The site on this BrnT family toxin from Alphaproteobacteria poses a mixed chemical problem. Positively charged lysine and arginine side chains lie among nonpolar groups and a tyrosine, so a partner must cover greasy surface while accommodating charges that prefer water. The partner here was a helical minibinder of 71 residues. All structures and binding outcomes below were computed, not measured.

Target sequence: MKILWDEHKRVVNLEAHGLDFADLDGAYFESAVIRPSYSGRYLAFGRLNADAVAVVFKPLGREAISVISLRPANRRERELFDG

Starting binder: QNKYKSKAEVQKTVYIILDTFMIMIGDKKLIKEMKSLISLAKTLAEEYGNQDFLNAYHFIKKEFDEEYPGQ

In silico complex, binder last:
Amino acid sequence: MKILWDEHKRVVNLEAHGLDFADLDGAYFESAVIRPSYSGRYLAFGRLNADAVAVVFKPLGREAISVISLRPANRRERELFDG
Amino acid sequence: QNKYKSKAEVQKTVYIILDTFMIMIGDKKLIKEMKSLISLAKTLAEEYGNQDFLNAYHFIKKEFDEEYPGQ
């Protein structure tokens, strides 16, 4: 699976949240709780290293995704995957 | 004069609104910007009678209200 993004979105997201799309990997998405969201996008909730994070992404065919947003998970979202 | 007769132009604007909102959410410093984007989506839905703008408005309004109750 390839993880792609618009560079402008990466810069704005990094400034807003202090989290870099480039740190995402396949292991995050394999273990995340994933739900459909808006306009063919999906929300993933899970841990990236020590951080509980939420990711908005859009599939690009079967073997790639486009990352749109990466931010800290809130308490309600953490309960979805921590239990 | 009405570019939103084009479905492609509506979708382009909807995606910009939704993606921009979802980058902003979670950053309390951007609450005013989030509110402005919600208001824009509502205005576009009302002005053009367009369901895609209305759906975008309802989606980001719901996300905002869940993240910032009482704001």

Each step made one or two swaps in the current lead, the best binder so far.

## Step 1: D19T

Binder D19, in helix 1, formed salt bridges with target K9 and R41, hydrogen-bonded to Y38 and rested against I68. Given D19T, the model expected diminished binding. The variant could not be placed reliably, probably because threonine lacks the charge to pair with those basic residues.

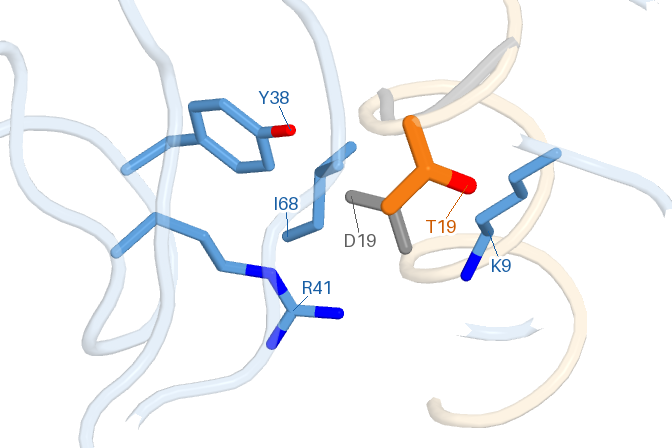
D19T overlaid on the earlier pose, with the old side chain gray, the new one orange and target K9, Y38, R41 and I68 blue. These views use one predicted model apiece and draw its polar contacts as dashes; only those that persist from model to model count as bonds in the text.

## Step 2: L18K

Binder L18, also in helix 1, lay against target Y38. The binder bearing L18K was predicted to engage the target less tightly than the current lead. No dependable arrangement emerged. A charged lysine plausibly covers the ring less well than leucine.

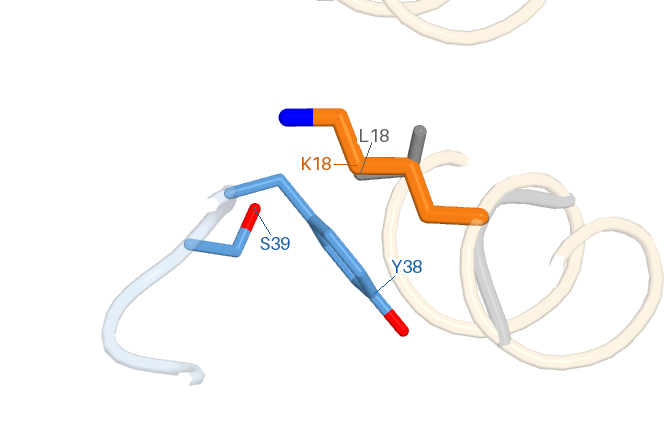
L18K overlaid on the earlier pose, beside target Y38 and S39.

## Step 3: V14Q and D19E

In helix 1, V14 grazed target S39, while D19 bridged target K9 and R41. With V14Q and D19E applied, predicted binding was reduced, and the docking became uncertain. Glutamate keeps the charge but may reach too far, although V14Q could also have been responsible.

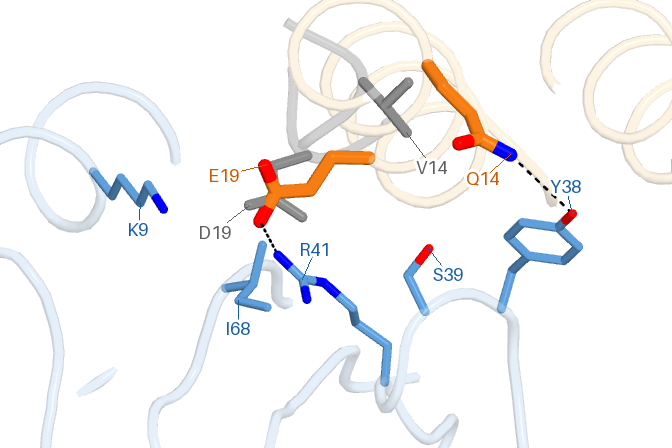
D19E and V14Q near target K9, Y38, S39, R41 and I68.

## Step 4: I23V and E67I

I23, in helix 1, nestled against target K9 and V12 and made a backbone hydrogen bond with H17. Binder E67, in helix 3, hydrogen-bonded to target N74. Given I23V and E67I, the model expected weaker binding and found no convincing placement. Valine fills less space and isoleucine's side chain cannot hydrogen-bond, so either swap could have hurt.

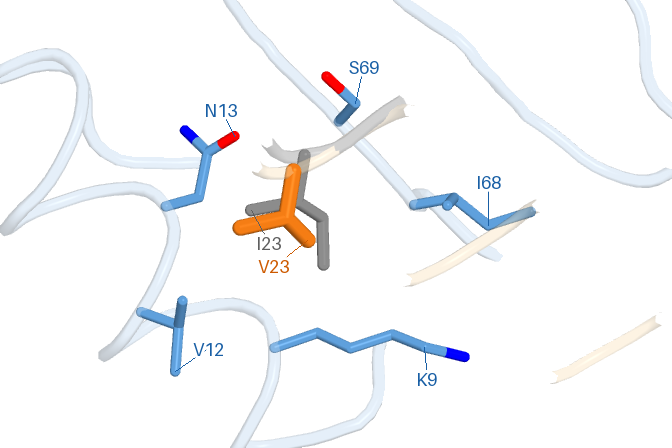
I23V overlaid on the earlier pose, among target K9, V12, N13, I68 and S69.

## Step 5: D27N

D27, in the loop after helix 1, only brushed target A16 and H17. The binder bearing D27N was predicted to hold the target far more tightly and became the current lead. N27 hydrogen-bonded to the backbone of target A16, while binder D19 lost its salt bridge to target K9. Unlike a carboxylate, an amide can donate a hydrogen bond, which likely explained the gain.

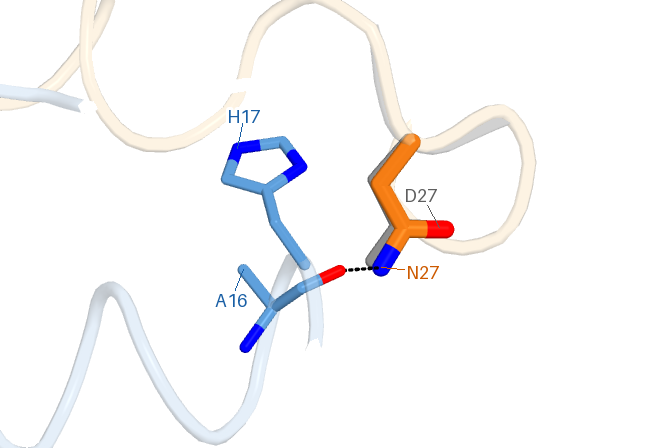
D27N beside target A16 and H17.

## Step 6: D19Y and G26E

D19 still contacted target Y38, R41 and I68, and loop residue G26 skimmed target H17 and R71. With D19Y and G26E applied, computed binding was greatly reduced. No trustworthy complex resulted. Losing the salt bridge, adding bulk or sacrificing glycine's flexibility might each have contributed.

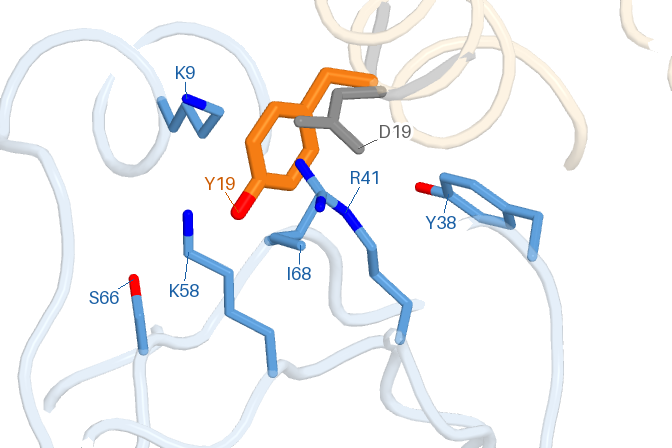
D19Y overlaid on the earlier pose, with nearby target residues including K9, Y38, R41 and I68.

## Step 7: F59I and E67L

In helix 3, F59 leaned on target Y38, and E67 bonded to target N74. Given F59I and E67L, the model expected much weaker binding. I59 still met Y38 and binder D19 gained packing against target K9, but L67 hardly reached N74. The lost hydrogen bond, the lost aromatic ring or both may have been the cause.

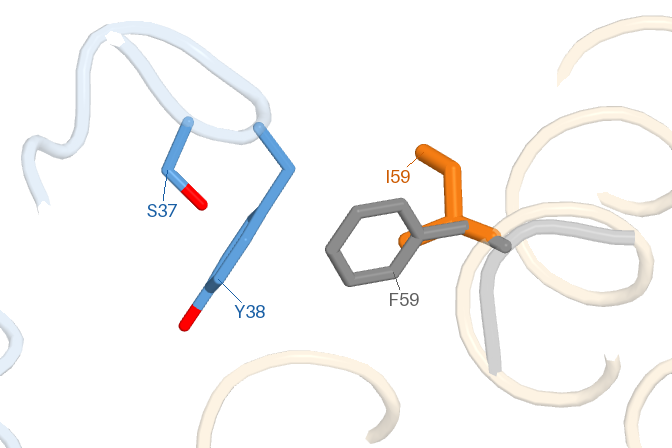
F59I beside target S37 and Y38.

## Step 8: A8E

A8, early in helix 1, had no persistent target contact. The binder bearing A8E was predicted to engage about as tightly as the current lead, and the swap was not kept. E8 likewise found no partner, suggesting that this position lay outside the interface.

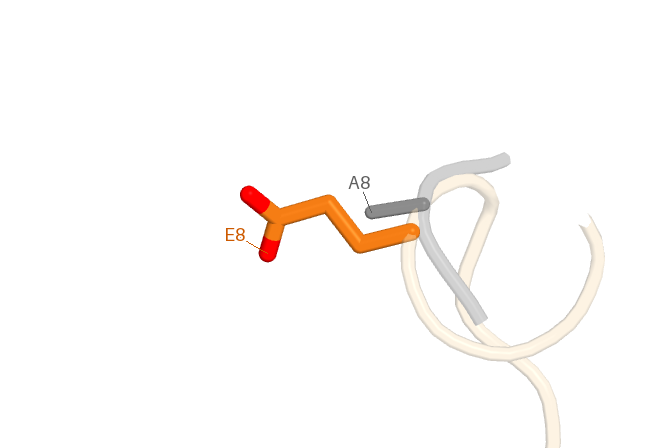
A8E, with no target residue close enough to draw.

## Step 9: Y4K and I25K

Of these two loop residues, Y4 made no lasting contact and I25 grazed target H17 and R71. With Y4K and I25K applied, predicted binding was roughly maintained, and the current lead stayed. K4 remained unengaged, K25 approached the similarly charged R71, and binder M22 lost a backbone hydrogen bond with target S69. Any costs were apparently small or offset.

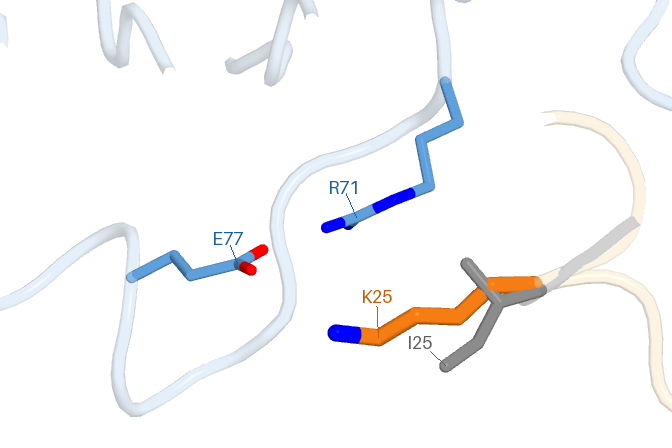
I25K near target R71 and E77.

## Step 10: D19S and F59R

D19 paired with target R41, and both D19 and F59 contacted target Y38. Given D19S and F59R, the model expected sharply diminished binding. The binder's position was unresolved. Removing an acid and adding a base probably suited this positive surface poorly.

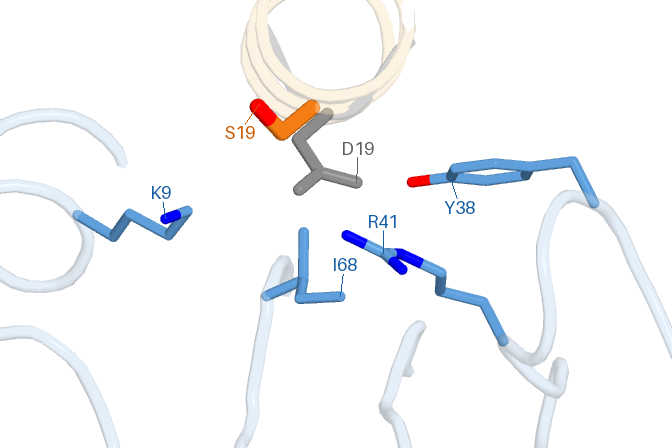
D19S overlaid on the earlier pose, near target K9, Y38, R41 and I68.

## Step 11: I23E and E67L

I23 sat against target K9, V12 and N13, while E67 bonded to target N74. The binder bearing I23E and E67L was predicted to engage far less tightly than the current lead. It had no reliable docking. Burying a charge near V12 could be costly, but E67L had also featured in step 7's large drop.

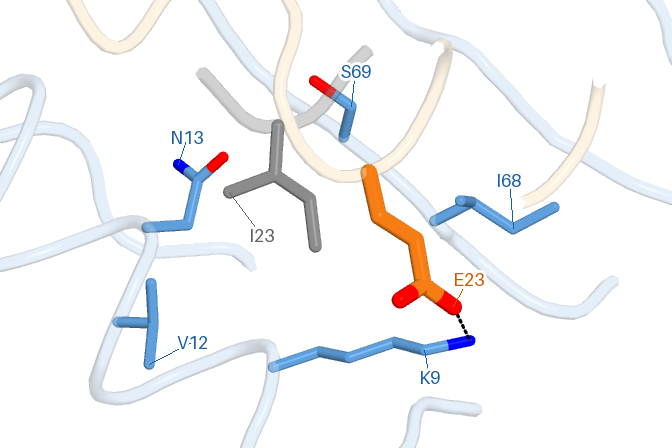
I23E among target K9, V12, N13, I68 and S69.

## Step 12: M24Q

M24, at the end of helix 1, made only glancing contact with target H17. With M24Q applied, modelled binding fell steeply. Q24 brushed target V12 and A16, and the hydrogen bonds from binder N27 and E67 to the target disappeared. Binder D19 regained its bridge to target K9, and F59 picked up target S37, evidently without compensating. Methionine may have supported the binder's local shape in a way polar glutamine could not.

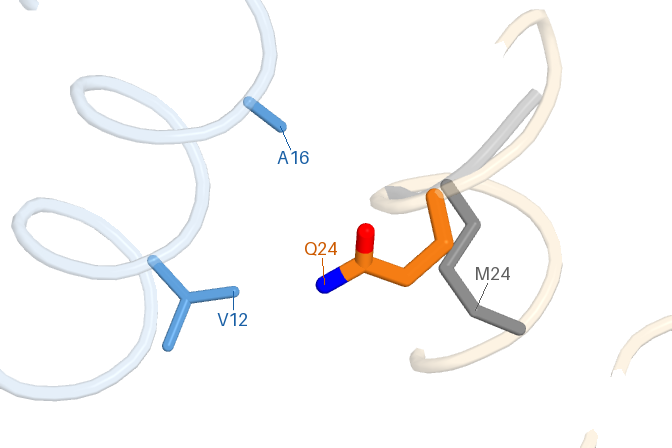
M24Q beside target V12 and A16.

## Step 13: I25K and A56L

I25 lightly touched target H17 and R71, whereas A56, in helix 3, had no steady partner. Given I25K and A56L, the model expected improved binding, and both swaps entered the current lead. L56 made a backbone hydrogen bond with target Y38, and K25 again neared R71. Binder D19 gained packing against target K9, but D19 and M22 lost contacts with Y38, and binder Y15 left target S39. Since I25K had accompanied no gain in step 9, A56L seemed the likelier contributor, perhaps by adjusting helix packing, though it was never tested alone.

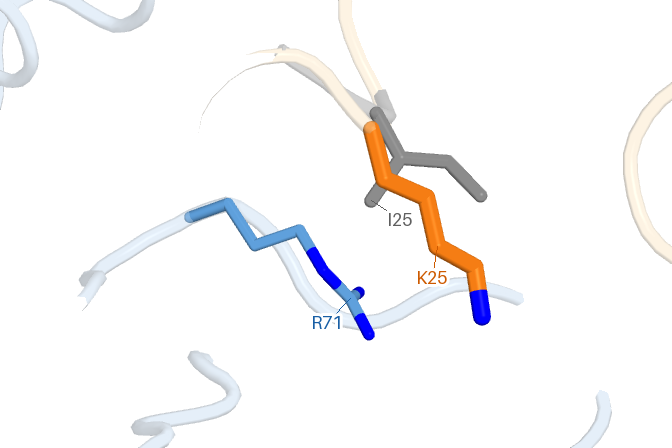
I25K beside target R71.

## Step 14: I23N and F59A

I23 covered target K9, V12 and N13, and F59 covered target Y38. The binder bearing I23N and F59A was predicted to bind far more loosely than the current lead. No credible placement was found, plausibly because two nonpolar contacts were stripped back at once.

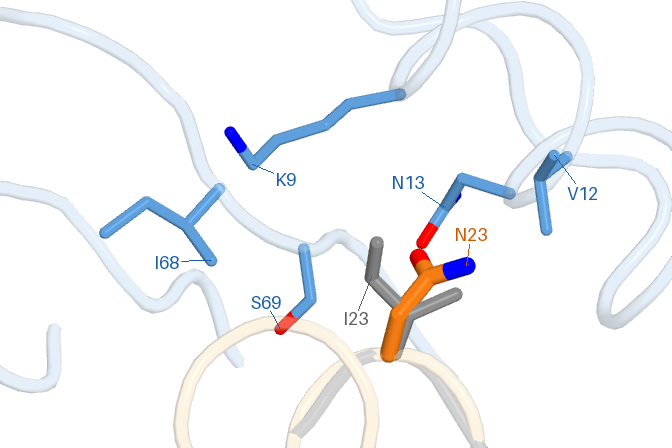
I23N overlaid on the earlier pose, among target K9, V12, N13, I68 and S69.

## Step 15: M22F and M24Y

In helix 1, M22 rested on target V56, and M24 skimmed target H17. With M22F and M24Y applied, predicted binding was enhanced, and both swaps were carried forward. F22 reached target R41 and I68 as well as V56, while Y24 only grazed target V12 and H17. The broader packing of phenylalanine offered a likely explanation, but the two effects were not separated.

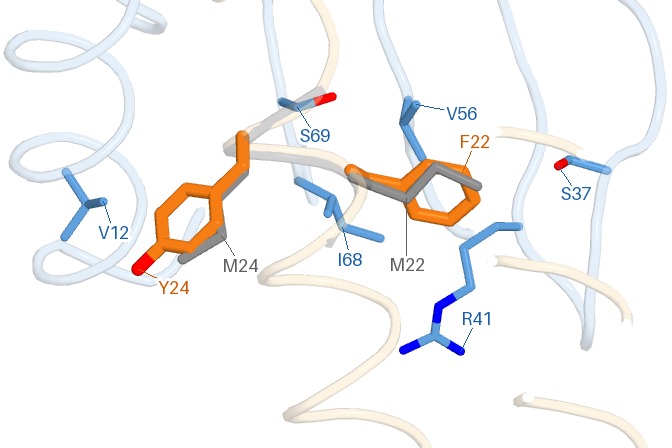
M22F and M24Y with target V12, S37, R41, V56, I68 and S69.

## Step 16: L18D and I23K

L18 still lay on target Y38, and I23 on target K9, V12 and N13. Given L18D and I23K, the model expected greatly diminished binding. The binder shifted, leaving D18 in faint contact with target S37, Y38 and R41, and K23 with target S69 and R71. Binder Q11, V14 and Y15 gained contacts around target Y38 and S39, but binder D19 and F22 lost packing. Charging two nonpolar positions probably unseated helix 1.

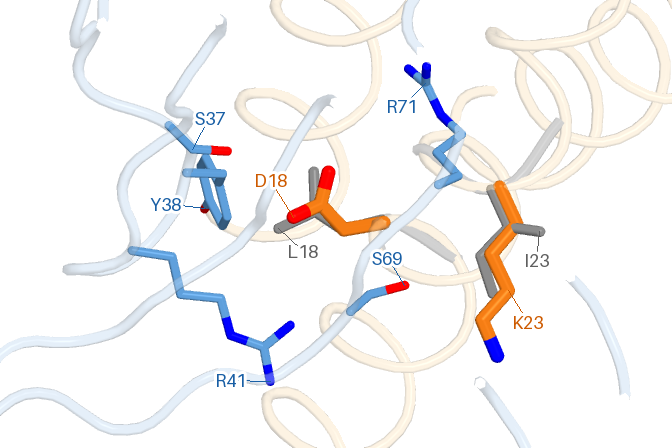
I23K and L18D near target S37, Y38, R41, S69 and R71, with the old binder overlaid on the new pose.

## What the predictions favored

The best design came from step 15 and carried M22F, M24Y, I25K, D27N and A56L. It was predicted to bind far better than the start, with a confidently modelled interface.

Final binder: QNKYKSKAEVQKTVYIILDTFFIYKGNKKLIKEMKSLISLAKTLAEEYGNQDFLNLYHFIKKEFDEEYPGQ

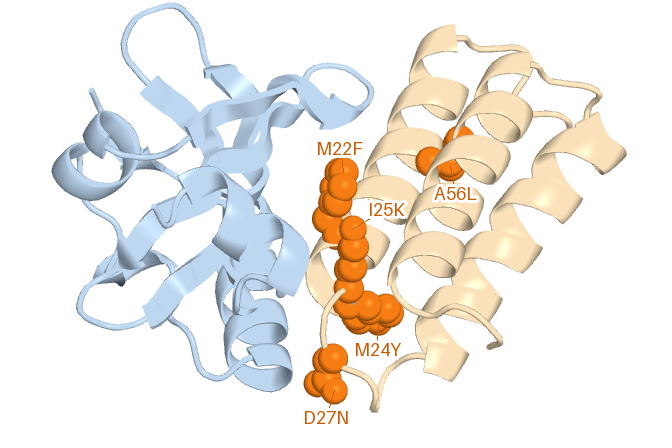
The final complex, with the target pale blue, the binder pale orange and side chains that differ from the start as orange spheres.

The predictions favored a short acid surrounded by nonpolar side chains on helix 1. Binder D19 paired with target R41, which binder Y15 also packed against. Around it, L18 covered target Y38, aromatic F22 spanned target R41, V56 and I68, and I23 fitted against target K9, V12 and N13. In the loop, a neutral amide at position 27, bonded to the backbone of target A16, gave the only gain traced to a single swap. Helix 3 added L56 and F59 at target Y38, and polar E67 at target N74.

The predictions argued against replacing D19, charging position 18 or putting glutamine at 24, where methionine and tyrosine were accommodated. They also disfavored smaller or polar residues at 23, loss of the ring at 59 and nonpolar residues at 67, although that evidence came only from paired swaps.